The starting design was an antibody Fv set against a DUF2203 domain-containing protein, with its heavy chain supplying most of the interface. All structures and binding outcomes described here were computed, not measured.

Target sequence: MGSTQGFARLFTVEEANALIPGLRPVVEELLGTFREIRAEIEEAAGQAKLPLGSPELGKHLEERAVAPRLFDKVKRLIERIHSNGCLVNGPEAGLIDFPCLFNNEIVFLCWKYGEPGIGYWHRIPDGFAGRQPLLDLSSPEEGARVH

Starting design: VH: EVQLVESGGGLVQPGGSLRLSCAASGFTPFNPYSNWVRQAPGKGLEWVGEIKNEFSIYTTHYAESVKGRFTISRDDSKNSLYLQMNSLKTEDTAVYYCARDDSLFGDEDGSPPTLHPWGQGTTVTVSS VL: DIVMTQTPLSLSVTPGQPASISCKSSQSLLYSDGKTYLNWVLQKPGQSPQRLIYEASNRDSGVPDRFSGSGSGTDFTLKISRVEAEDVGVYYCMQNFRGYTFGQGTKLEIK

Predicted starting complex, target first:
Amino acid sequence: MGSTQGFARLFTVEEANALIPGLRPVVEELLGTFREIRAEIEEAAGQAKLPLGSPELGKHLEERAVAPRLFDKVKRLIERIHSNGCLVNGPEAGLIDFPCLFNNEIVFLCWKYGEPGIGYWHRIPDGFAGRQPLLDLSSPEEGARVH
Amino acid sequence: EVQLVESGGGLVQPGGSLRLSCAASGFTPFNPYSNWVRQAPGKGLEWVGEIKNEFSIYTTHYAESVKGRFTISRDDSKNSLYLQMNSLKTEDTAVYYCARDDSLFGDEDGSPPTLHPWGQGTTVTVSS
Amino acid sequence: DIVMTQTPLSLSVTPGQPASISCKSSQSLLYSDGKTYLNWVLQKPGQSPQRLIYEASNRDSGVPDRFSGSGSGTDFTLKISRVEAEDVGVYYCMQNFRGYTFGQGTKLEIK
């Protein structure tokens, strides 16, 4: 796999869109697993009367059999996503970034779980909040590749 | 709760190198994004750079003033963050702080993390 | 980059009197999630920075209620209803809408 600036793969819009049907159920399961972990942490903190973020809570969670299994499940789901060459940004919100070479710059094509496909991109420092519509990149030429 | 302690500051000549460390304690369910912020003597705060976590395969980005000279890395097994500073200039003289996202998971809607908490800082002096 | 401009840069206040610090961003910090990505940070003499306010108006834990943040879009204000001696230091506004950018700081002194 050729790597540019540390990324395992660079995507076209079409290549990224082709992966989304297979990624959608993986990301859905990931989001569900995060909800379970949040519930487990909140229950453990309440039972132990410990503040969130305390080191004692982390130790308490390791002693509960469910929490280590849920953390391992997240790790496996993230590895499945990474095996396609894409990245998880903001994992609880289902944000997936696809490295893409555009105008001699590596940018991220951006997909949030629930969106029909790749409609946005952002520069690496700009993050999800700075994402821009794909059609505005380069009017007629770039718009033709979205579909 | 989560506490951050920087170390590795000192006196170095222009053109030299120095490696800073930031050790974290406390619990987070996943490794947070981490940042370096600096403050030159008598000046305001300046963001230096960010490293994300394993989910983004540790993507980094830097302020323009340090690109190509500074490298942020982390070792999650040691709860440690590093700043490798090369080709140091007198303008890099500052107190260096590490700072984190204080959210348990980050924001659920994908909002950028905030700088909280902060470490105590470590001083770097670049002088002949 | 988003430029953050604070006024005043220095403020001298009699104990017990109110103080007000303004911060203006070069673009809106209101995101589509309804949140405003503006923070206030205090650096007391000889200490590291500490966050006081996040999302324009939310006080961090342990911050006294005499501190309040307000504003939206591009114009923000930090108010201290009654300044105390422990409030001396430099106050920074900071945006986290896109990367991180700080204002120049406002030095608060007791008269």

Binder residues carry H: for the heavy chain or L: for the light chain, target residues have no prefix, and numbering is sequential along each chain.

In CDR-H1, H:Phe27 lay against Gly58 and Leu61 and shared a backbone hydrogen bond with Gly53. H:Pro29 met Ile41 and Phe71, H:Phe30 sat among Phe34, Ile37, Phe71 and Val74, and H:Tyr33 hydrogen-bonded to Asn89. In CDR-H2, H:Phe55 contacted Phe34, Val74, Ile78, Val88 and Pro91. From CDR-H3, H:Phe105 reached Ile37, Arg38, Ile41 and Glu92, while H:Glu108 formed a salt bridge with Arg38. The light chain placed L:Tyr31 against Phe128 and Ala129, and L:Arg98 against Asp126.

Round 1 combined H:p.Ser56Ala in CDR-H2 with L:p.Arg98Lys in CDR-L3, and predicted binding was improved. The serine had only grazed Leu87 and Val88, whereas the alanine made a backbone-to-backbone hydrogen bond with Val88. Its methyl group cannot hydrogen-bond, so it may have helped the main chain settle against this target strand. The lysine preserved both the positive charge and the contact with Asp126. Neither swap was tested alone, and both entered the incumbent, the best design so far.

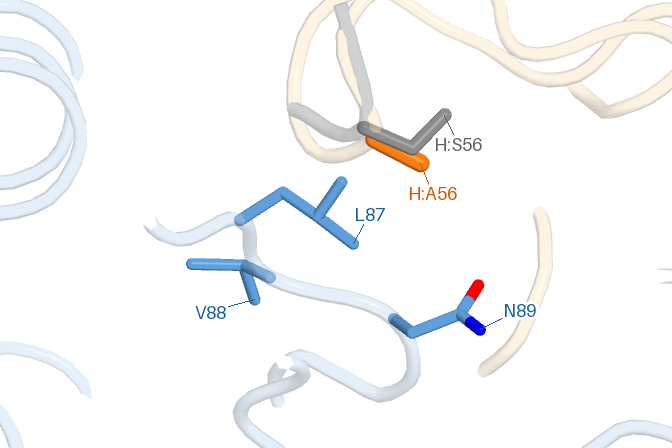
H:p.Ser56Ala is shown beside Leu87, Val88 and Asn89, with the old side chain gray, the new one orange and target residues blue. Dashes in these pictures mark polar contacts in a single prediction; the discussion ignores those that don't recur across predictions.

Round 2 introduced H:p.Tyr33Asn and H:p.Ile57Arg, and the variant was predicted to bind better. The shorter H:Asn33 gave up the bond to Asn89 and found no lasting partner. H:Arg57 retained the isoleucine's contacts with His82 and Leu87, as arginine's long hydrocarbon stem allows, but not the one with Phe7. The binder shifted, bringing H:Leu104 onto Pro91, while H:Glu108 lost both its salt bridge and its proximity to the like-charged Glu92. Relief of that repulsion may have contributed. Both swaps were carried forward.

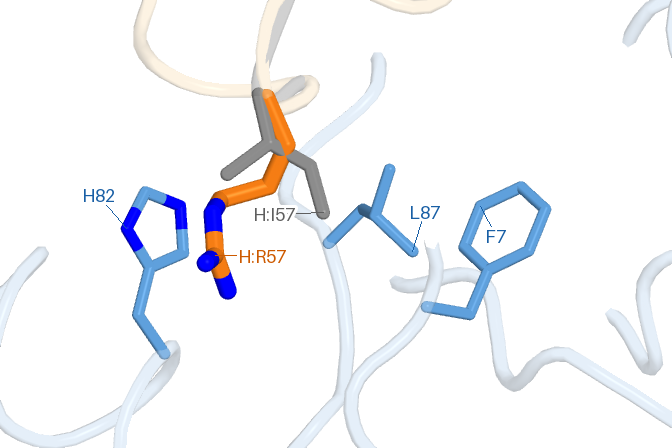
H:p.Ile57Arg is shown with Phe7, His82 and Leu87.

Round 3 tried H:p.Phe30Arg with H:p.Arg57Gln, which proved far inferior by the score. The variant could not be placed reliably on the target, so its contacts were unknown. H:Phe30 had occupied a hydrophobic patch between helices, where a charged arginine would probably be costly to bury. The glutamine may also have disturbed the contacts with His82 and Leu87. The incumbent stayed.

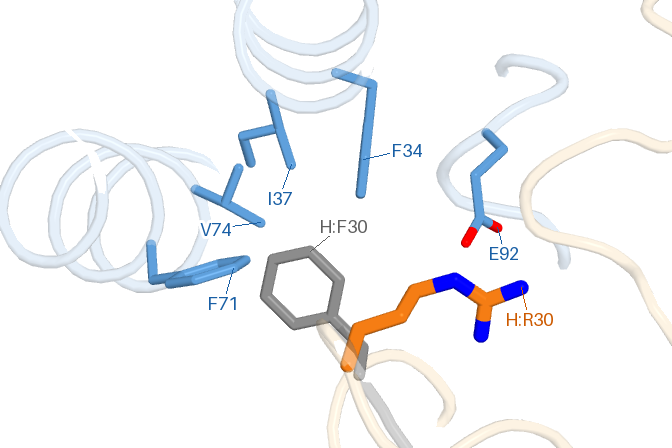
H:p.Phe30Arg is shown with Phe34, Ile37, Phe71 and Val74.

In round 4, H:p.Pro29Trp and L:p.Tyr31Trp left predicted binding greatly reduced. No dependable pose emerged, and the pair was dropped. The compact proline had fitted against Ile41 and Phe71 while restraining its loop, and the tyrosine had rested on Phe128 and Ala129. Tryptophan could have crowded either site.

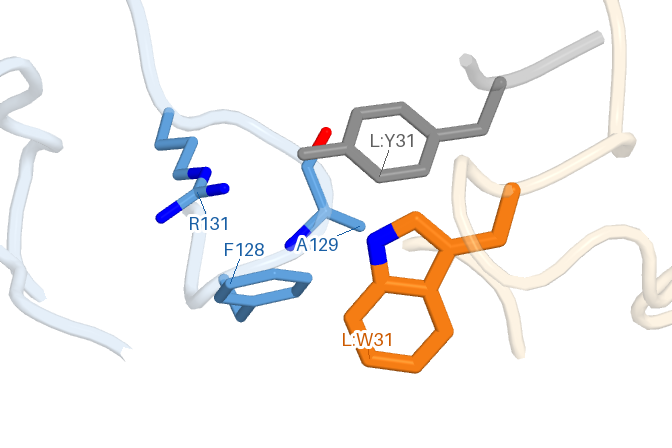
L:p.Tyr31Trp appears beside Phe128, Ala129 and Arg131.

Round 5 paired H:p.Ala56Ser with L:p.Phe97Leu and was predicted to bind far worse. The serine still hydrogen-bonded to the Val88 backbone, but the bond between the two main chains was gone. In CDR-L3, leucine rested against Ala129, where phenylalanine had only brushed Asp126, Ala129 and Gly130. H:Leu104 also left Pro91. These modest changes did not fully explain so large a drop, and neither swap was kept.

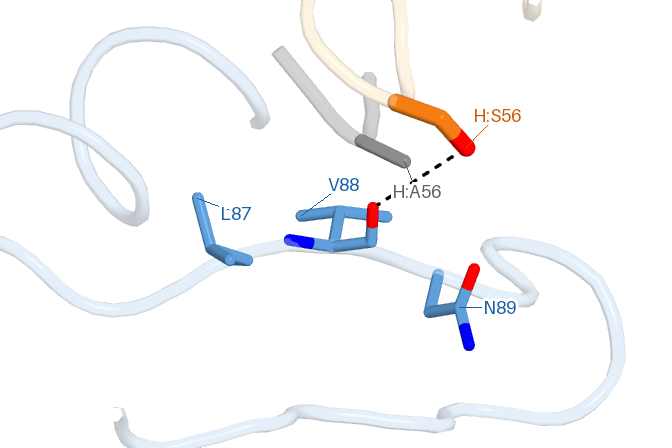
H:p.Ala56Ser is drawn with Leu87, Val88 and Asn89.

Round 6 brought H:p.Pro29Leu and H:p.Tyr58Leu, and the result was far inferior to the incumbent by the score. Its placement was uncertain. Since H:Tyr58 had scarcely reached Thr4, the likelier cause was loss of the proline beside Ile41 and Phe71. Leucine is hydrophobic too, but it lacks the ring that restricts the backbone.

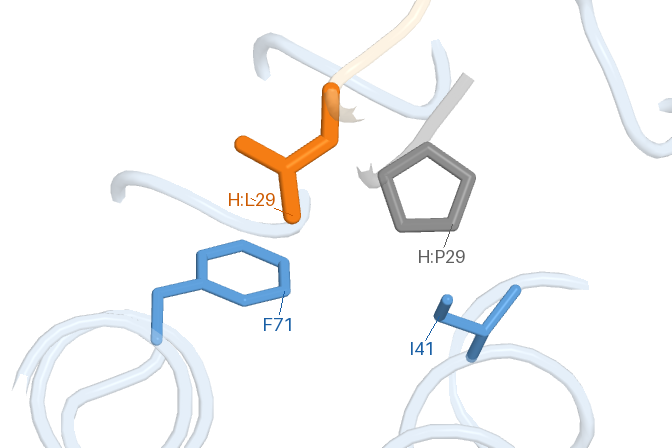
H:p.Pro29Leu, laid onto the earlier design's pose, is shown with Ile41 and Phe71.

Round 7 made two CDR-H1 swaps, H:p.Phe27Ser and H:p.Phe30Leu, and predicted binding was sharply reduced. H:Phe27 had covered Leu57, Gly58 and Leu61, and H:Phe30 had lain against the aromatic Phe34 and Phe71. Serine offers little nonpolar surface and leucine no flat ring, which may explain why no convincing pose was found. Both phenylalanines stayed.

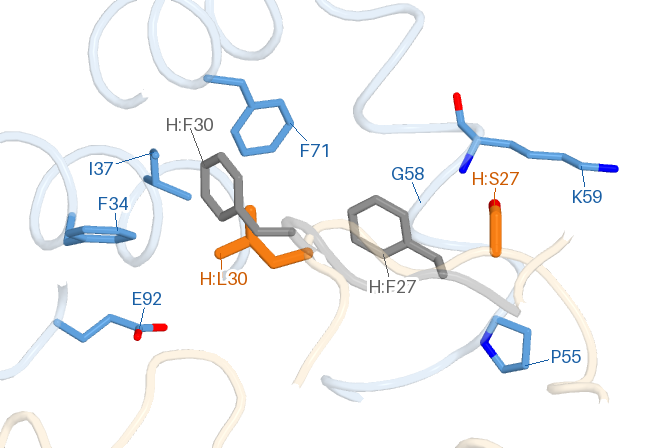
H:p.Phe27Ser and H:p.Phe30Leu appear with Phe34, Ile37, Gly58 and Phe71.

Round 8 tested H:p.Ala56Ser with L:p.Phe97Tyr, a pair predicted to bind much worse than the incumbent. The serine bonded to the backbones of Val88 and Asn89 in place of alanine's main-chain pairing, while the tyrosine only skimmed Ala129 and Gly130. The binder moved, and H:Phe55 lost Phe34, Val74 and its own backbone bond with Val88. A new contact between L:Tyr31 and Arg131 apparently did not compensate.

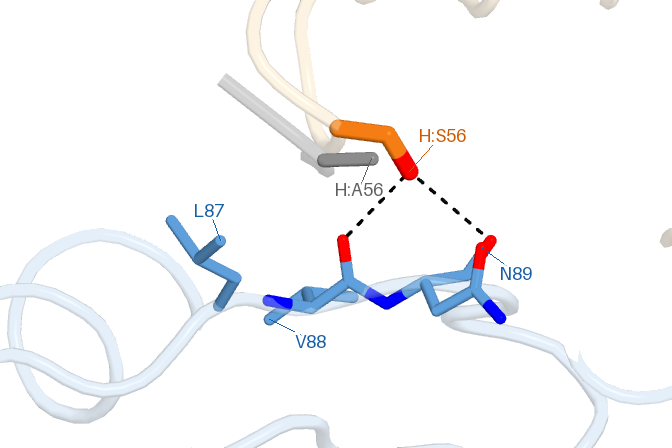
H:p.Ala56Ser is shown next to Leu87, Val88 and Asn89.

In round 9, H:p.Lys52Leu and L:p.Tyr31Leu left predicted binding essentially unchanged. H:Leu52 remained at the fringe of Asn89, as the lysine had been. L:Leu31 kept the contacts with Phe128 and Ala129, suggesting that this target loop did not require an aromatic partner. The incumbent was retained.

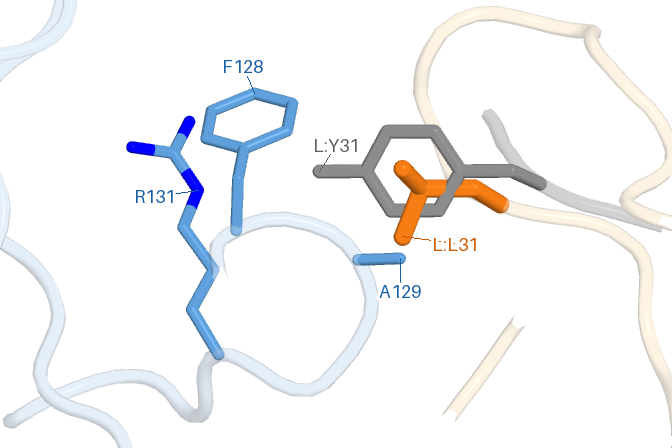
L:p.Tyr31Leu is drawn beside Phe128, Ala129 and Arg131.

Round 10 combined H:p.Tyr58Leu with L:p.Tyr31Ala and was about level by the score. H:Leu58 had no persistent contact, and L:Ala31 kept Ala129 but lost Phe128. Elsewhere, L:Phe97 settled onto Ala129, H:Glu108 came up against the like-charged Glu92, and H:Leu104 left Pro91. Neither swap was adopted, but the tolerance at these sites pointed toward the proline swaps as the trouble in rounds 4 and 6.

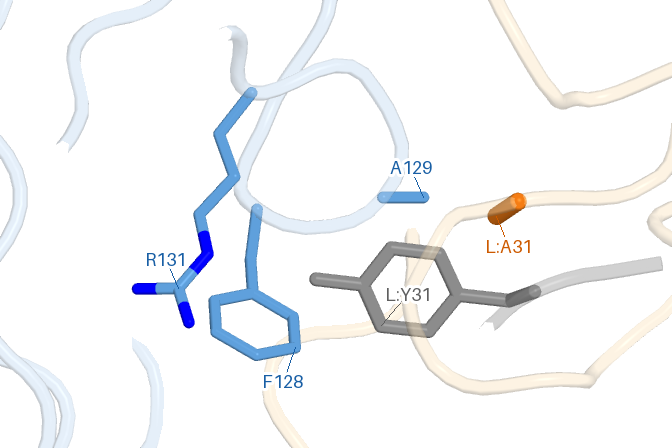
L:p.Tyr31Ala is shown with Phe128, Ala129 and Arg131.

Round 11 introduced H:p.Arg57His and H:p.Phe105Asn, and predicted binding was greatly reduced. The histidine kept His82 and Leu87 and added a hydrogen bond to His82. The small, polar asparagine, however, made no stable contact, whereas H:Phe105 had lain against Phe34 and Ile37 in the incumbent. The pose changed, and H:Phe55 lost its packing against Phe34 and Val88. Lost hydrophobic contact plausibly outweighed the added bond, and the pair was discarded.

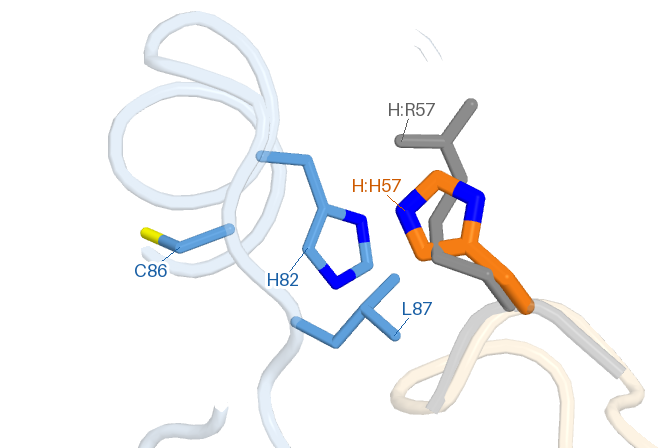
H:p.Arg57His appears with His82, Cys86 and Leu87.

Round 12 applied H:p.Ala56Ser and L:p.Lys98Arg, reversing round 1, and was far inferior by the score. The serine hardly reached Val88. The arginine only brushed Asp126 and Gln132, whereas the incumbent's lysine had formed a salt bridge with Asp126. As in round 8, the binder shifted and H:Phe55 lost Phe34, Val74 and its backbone bond with Val88. Every return to serine had cost that residue its main-chain pairing, suggesting that alanine helped seat CDR-H2, although a second swap was always present. The incumbent stood.

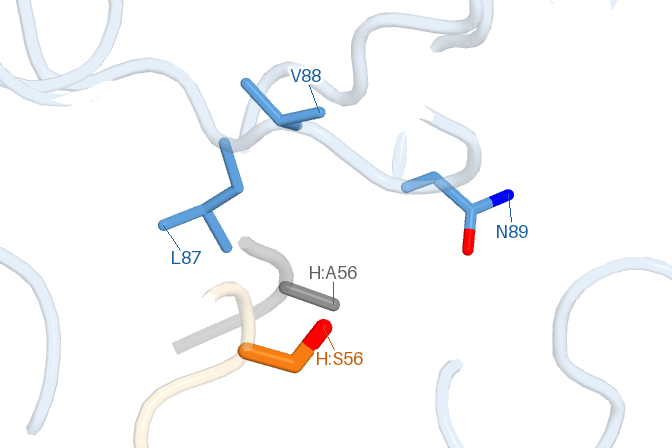
H:p.Ala56Ser appears alongside Leu87, Val88 and Asn89.

With H:p.Phe55Leu and H:p.Gly106Ala, the round 13 variant was predicted to bind far worse. Leucine still reached Phe34, Val74, Ile78 and Pro91, but lost the Val88 contact and the backbone bonds to His82 and Val88. Residue H:106 had no lasting contact in either form. As the binder moved, H:Ala56 also lost its Val88 bond, H:Leu104 traded Pro91 for Arg38, H:Phe27 gained Ile41, and H:Glu54 formed a salt bridge with Lys75. The phenyl ring may have held CDR-H2 in register with the strand, though losing a flexible glycine could also have mattered. Neither swap was kept.

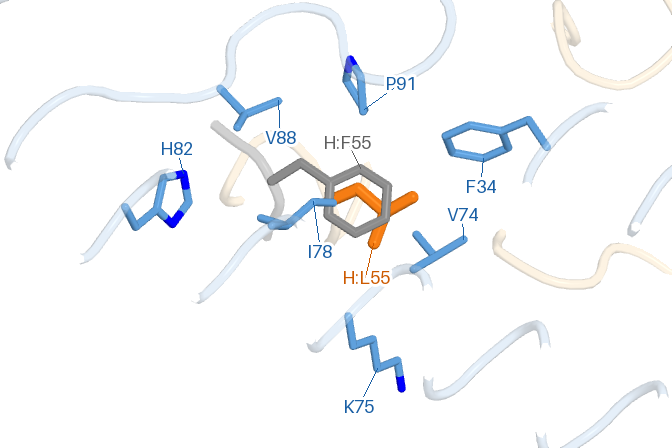
H:p.Phe55Leu is shown among Phe34, Val74, Ile78, His82, Val88 and Pro91.

Round 14 tried H:p.Gly26Met with H:p.Phe30Ile, and predicted binding was much reduced. No trustworthy pose was obtained, and the incumbent remained. The glycine had only grazed Gly53 and Pro55, but methionine could have altered the loop's shape. Arginine, leucine and isoleucine at H:30 had now all accompanied large losses, suggesting that the patch around Phe34 and Phe71 favored an aromatic ring over hydrophobicity alone.

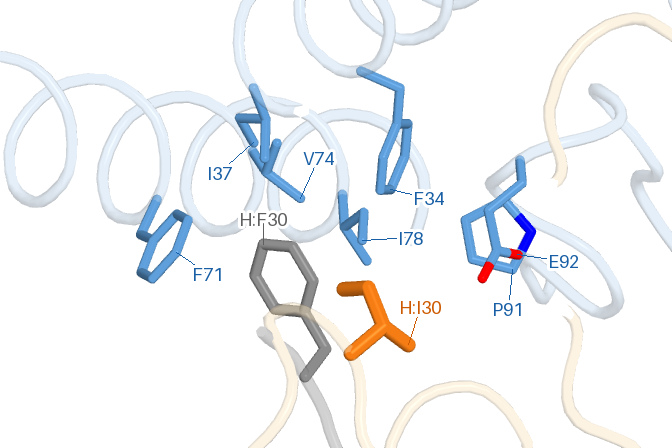
H:p.Phe30Ile is drawn with Phe34, Ile37, Phe71 and Val74.

Round 15 paired H:p.Leu104Glu with L:p.Phe97Leu and was superior by the score. The glutamate gave up leucine's contact with Pro91 without finding a steady partner, and L:Leu97 only lightly touched Asp126 and Ala129, much as phenylalanine had. The gains lay elsewhere: H:Glu108 made a backbone hydrogen bond to Lys112, and L:Lys98 reached Gly130. The benefit was therefore probably indirect, perhaps an adjustment of both CDR3 loops. Both swaps joined the incumbent. The leucine's presence here also made serine the likelier cause of the loss in round 5.

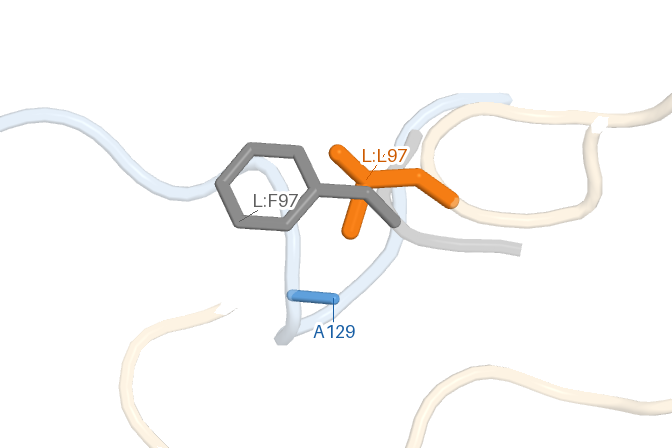
L:p.Phe97Leu is shown beside Ala129.

Round 16 tested H:p.Phe27Asn and H:p.Phe105Thr, which together were predicted to bind far worse. The variant had no reliable placement and was set aside. In the incumbent, H:Phe27 covered Leu57, Gly58 and Leu61, and H:Phe105 lay across Arg38, Ile41 and Glu92. Small polar side chains probably could not replace these broad surfaces, consistent with rounds 7 and 11.

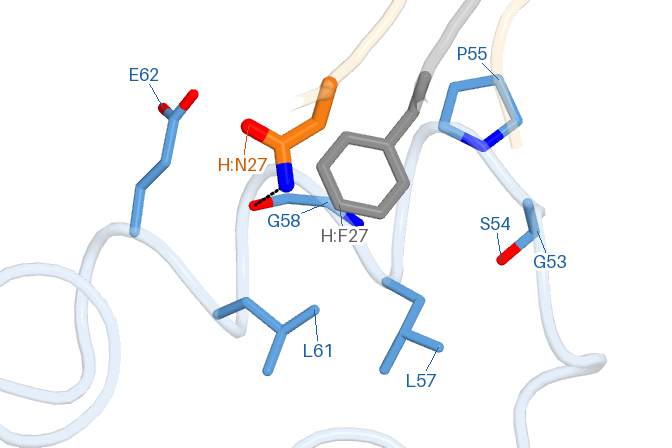
H:p.Phe27Asn appears with Gly53, Leu57, Gly58 and Leu61.

In round 17, H:p.Pro29Leu and H:p.Pro112Leu left predicted binding greatly reduced. The prolines had contacted Ile41 and Ala129 respectively, and without them the pose could not be established. Every variant lacking H:Pro29 had fared similarly, fitting a role in shaping CDR-H1, while the effect of the CDR-H3 swap could not be separated. The pair was rejected.

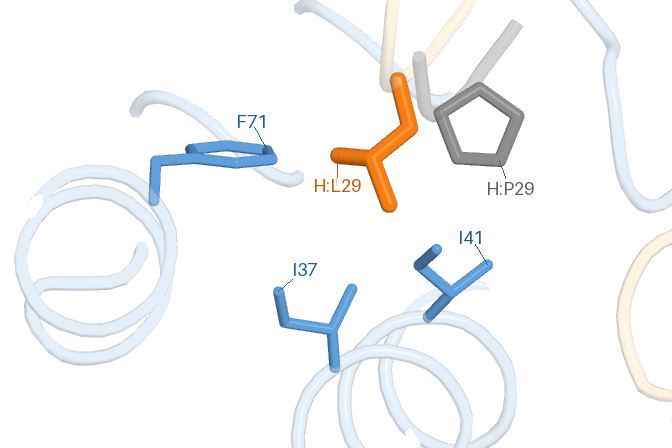
H:p.Pro29Leu is shown with Ile37, Ile41 and Phe71.

The best design overall was the incumbent from round 15, carrying H:p.Tyr33Asn, H:p.Ser56Ala, H:p.Ile57Arg, H:p.Leu104Glu, L:p.Phe97Leu and L:p.Arg98Lys. It was predicted to bind far better than the start. Its interface was modelled with confidence and included salt bridges from H:Glu54 to Lys75 and from H:Glu108 to Arg38.

Final design: VH: EVQLVESGGGLVQPGGSLRLSCAASGFTPFNPNSNWVRQAPGKGLEWVGEIKNEFARYTTHYAESVKGRFTISRDDSKNSLYLQMNSLKTEDTAVYYCARDDSEFGDEDGSPPTLHPWGQGTTVTVSS VL: DIVMTQTPLSLSVTPGQPASISCKSSQSLLYSDGKTYLNWVLQKPGQSPQRLIYEASNRDSGVPDRFSGSGSGTDFTLKISRVEAEDVGVYYCMQNLKGYTFGQGTKLEIK

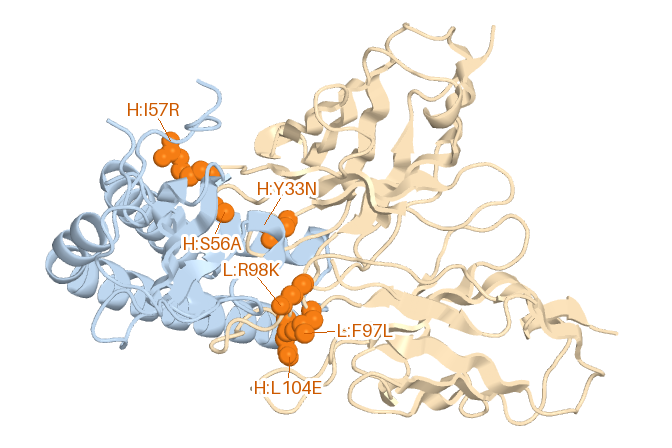
The whole final complex is shown with the target pale blue, the binder pale orange and the side chains that differ from the start as orange spheres.

Against this target, the predictions favored aromatic rings on the nonpolar faces of the helices: H:Phe27 by Leu57 and Leu61, H:Phe30 and H:Phe55 around Phe34 and Val74, and H:Phe105 by Ile41. They also favored a rigid proline at H:29, an alanine at H:56 with its backbone paired to Val88, and a lysine at L:98 near Asp126. L:31 accepted smaller side chains, H:52 and H:58 accepted leucine, and H:33 and H:104 could be polar without a steady contact. Because the swaps came in pairs, these assignments remained inferences. The changes the predictions disfavored were replacing those phenylalanines with aliphatic, polar or charged residues, putting bulk in place of H:Pro29, and restoring serine at H:56, even when it offered new hydrogen bonds.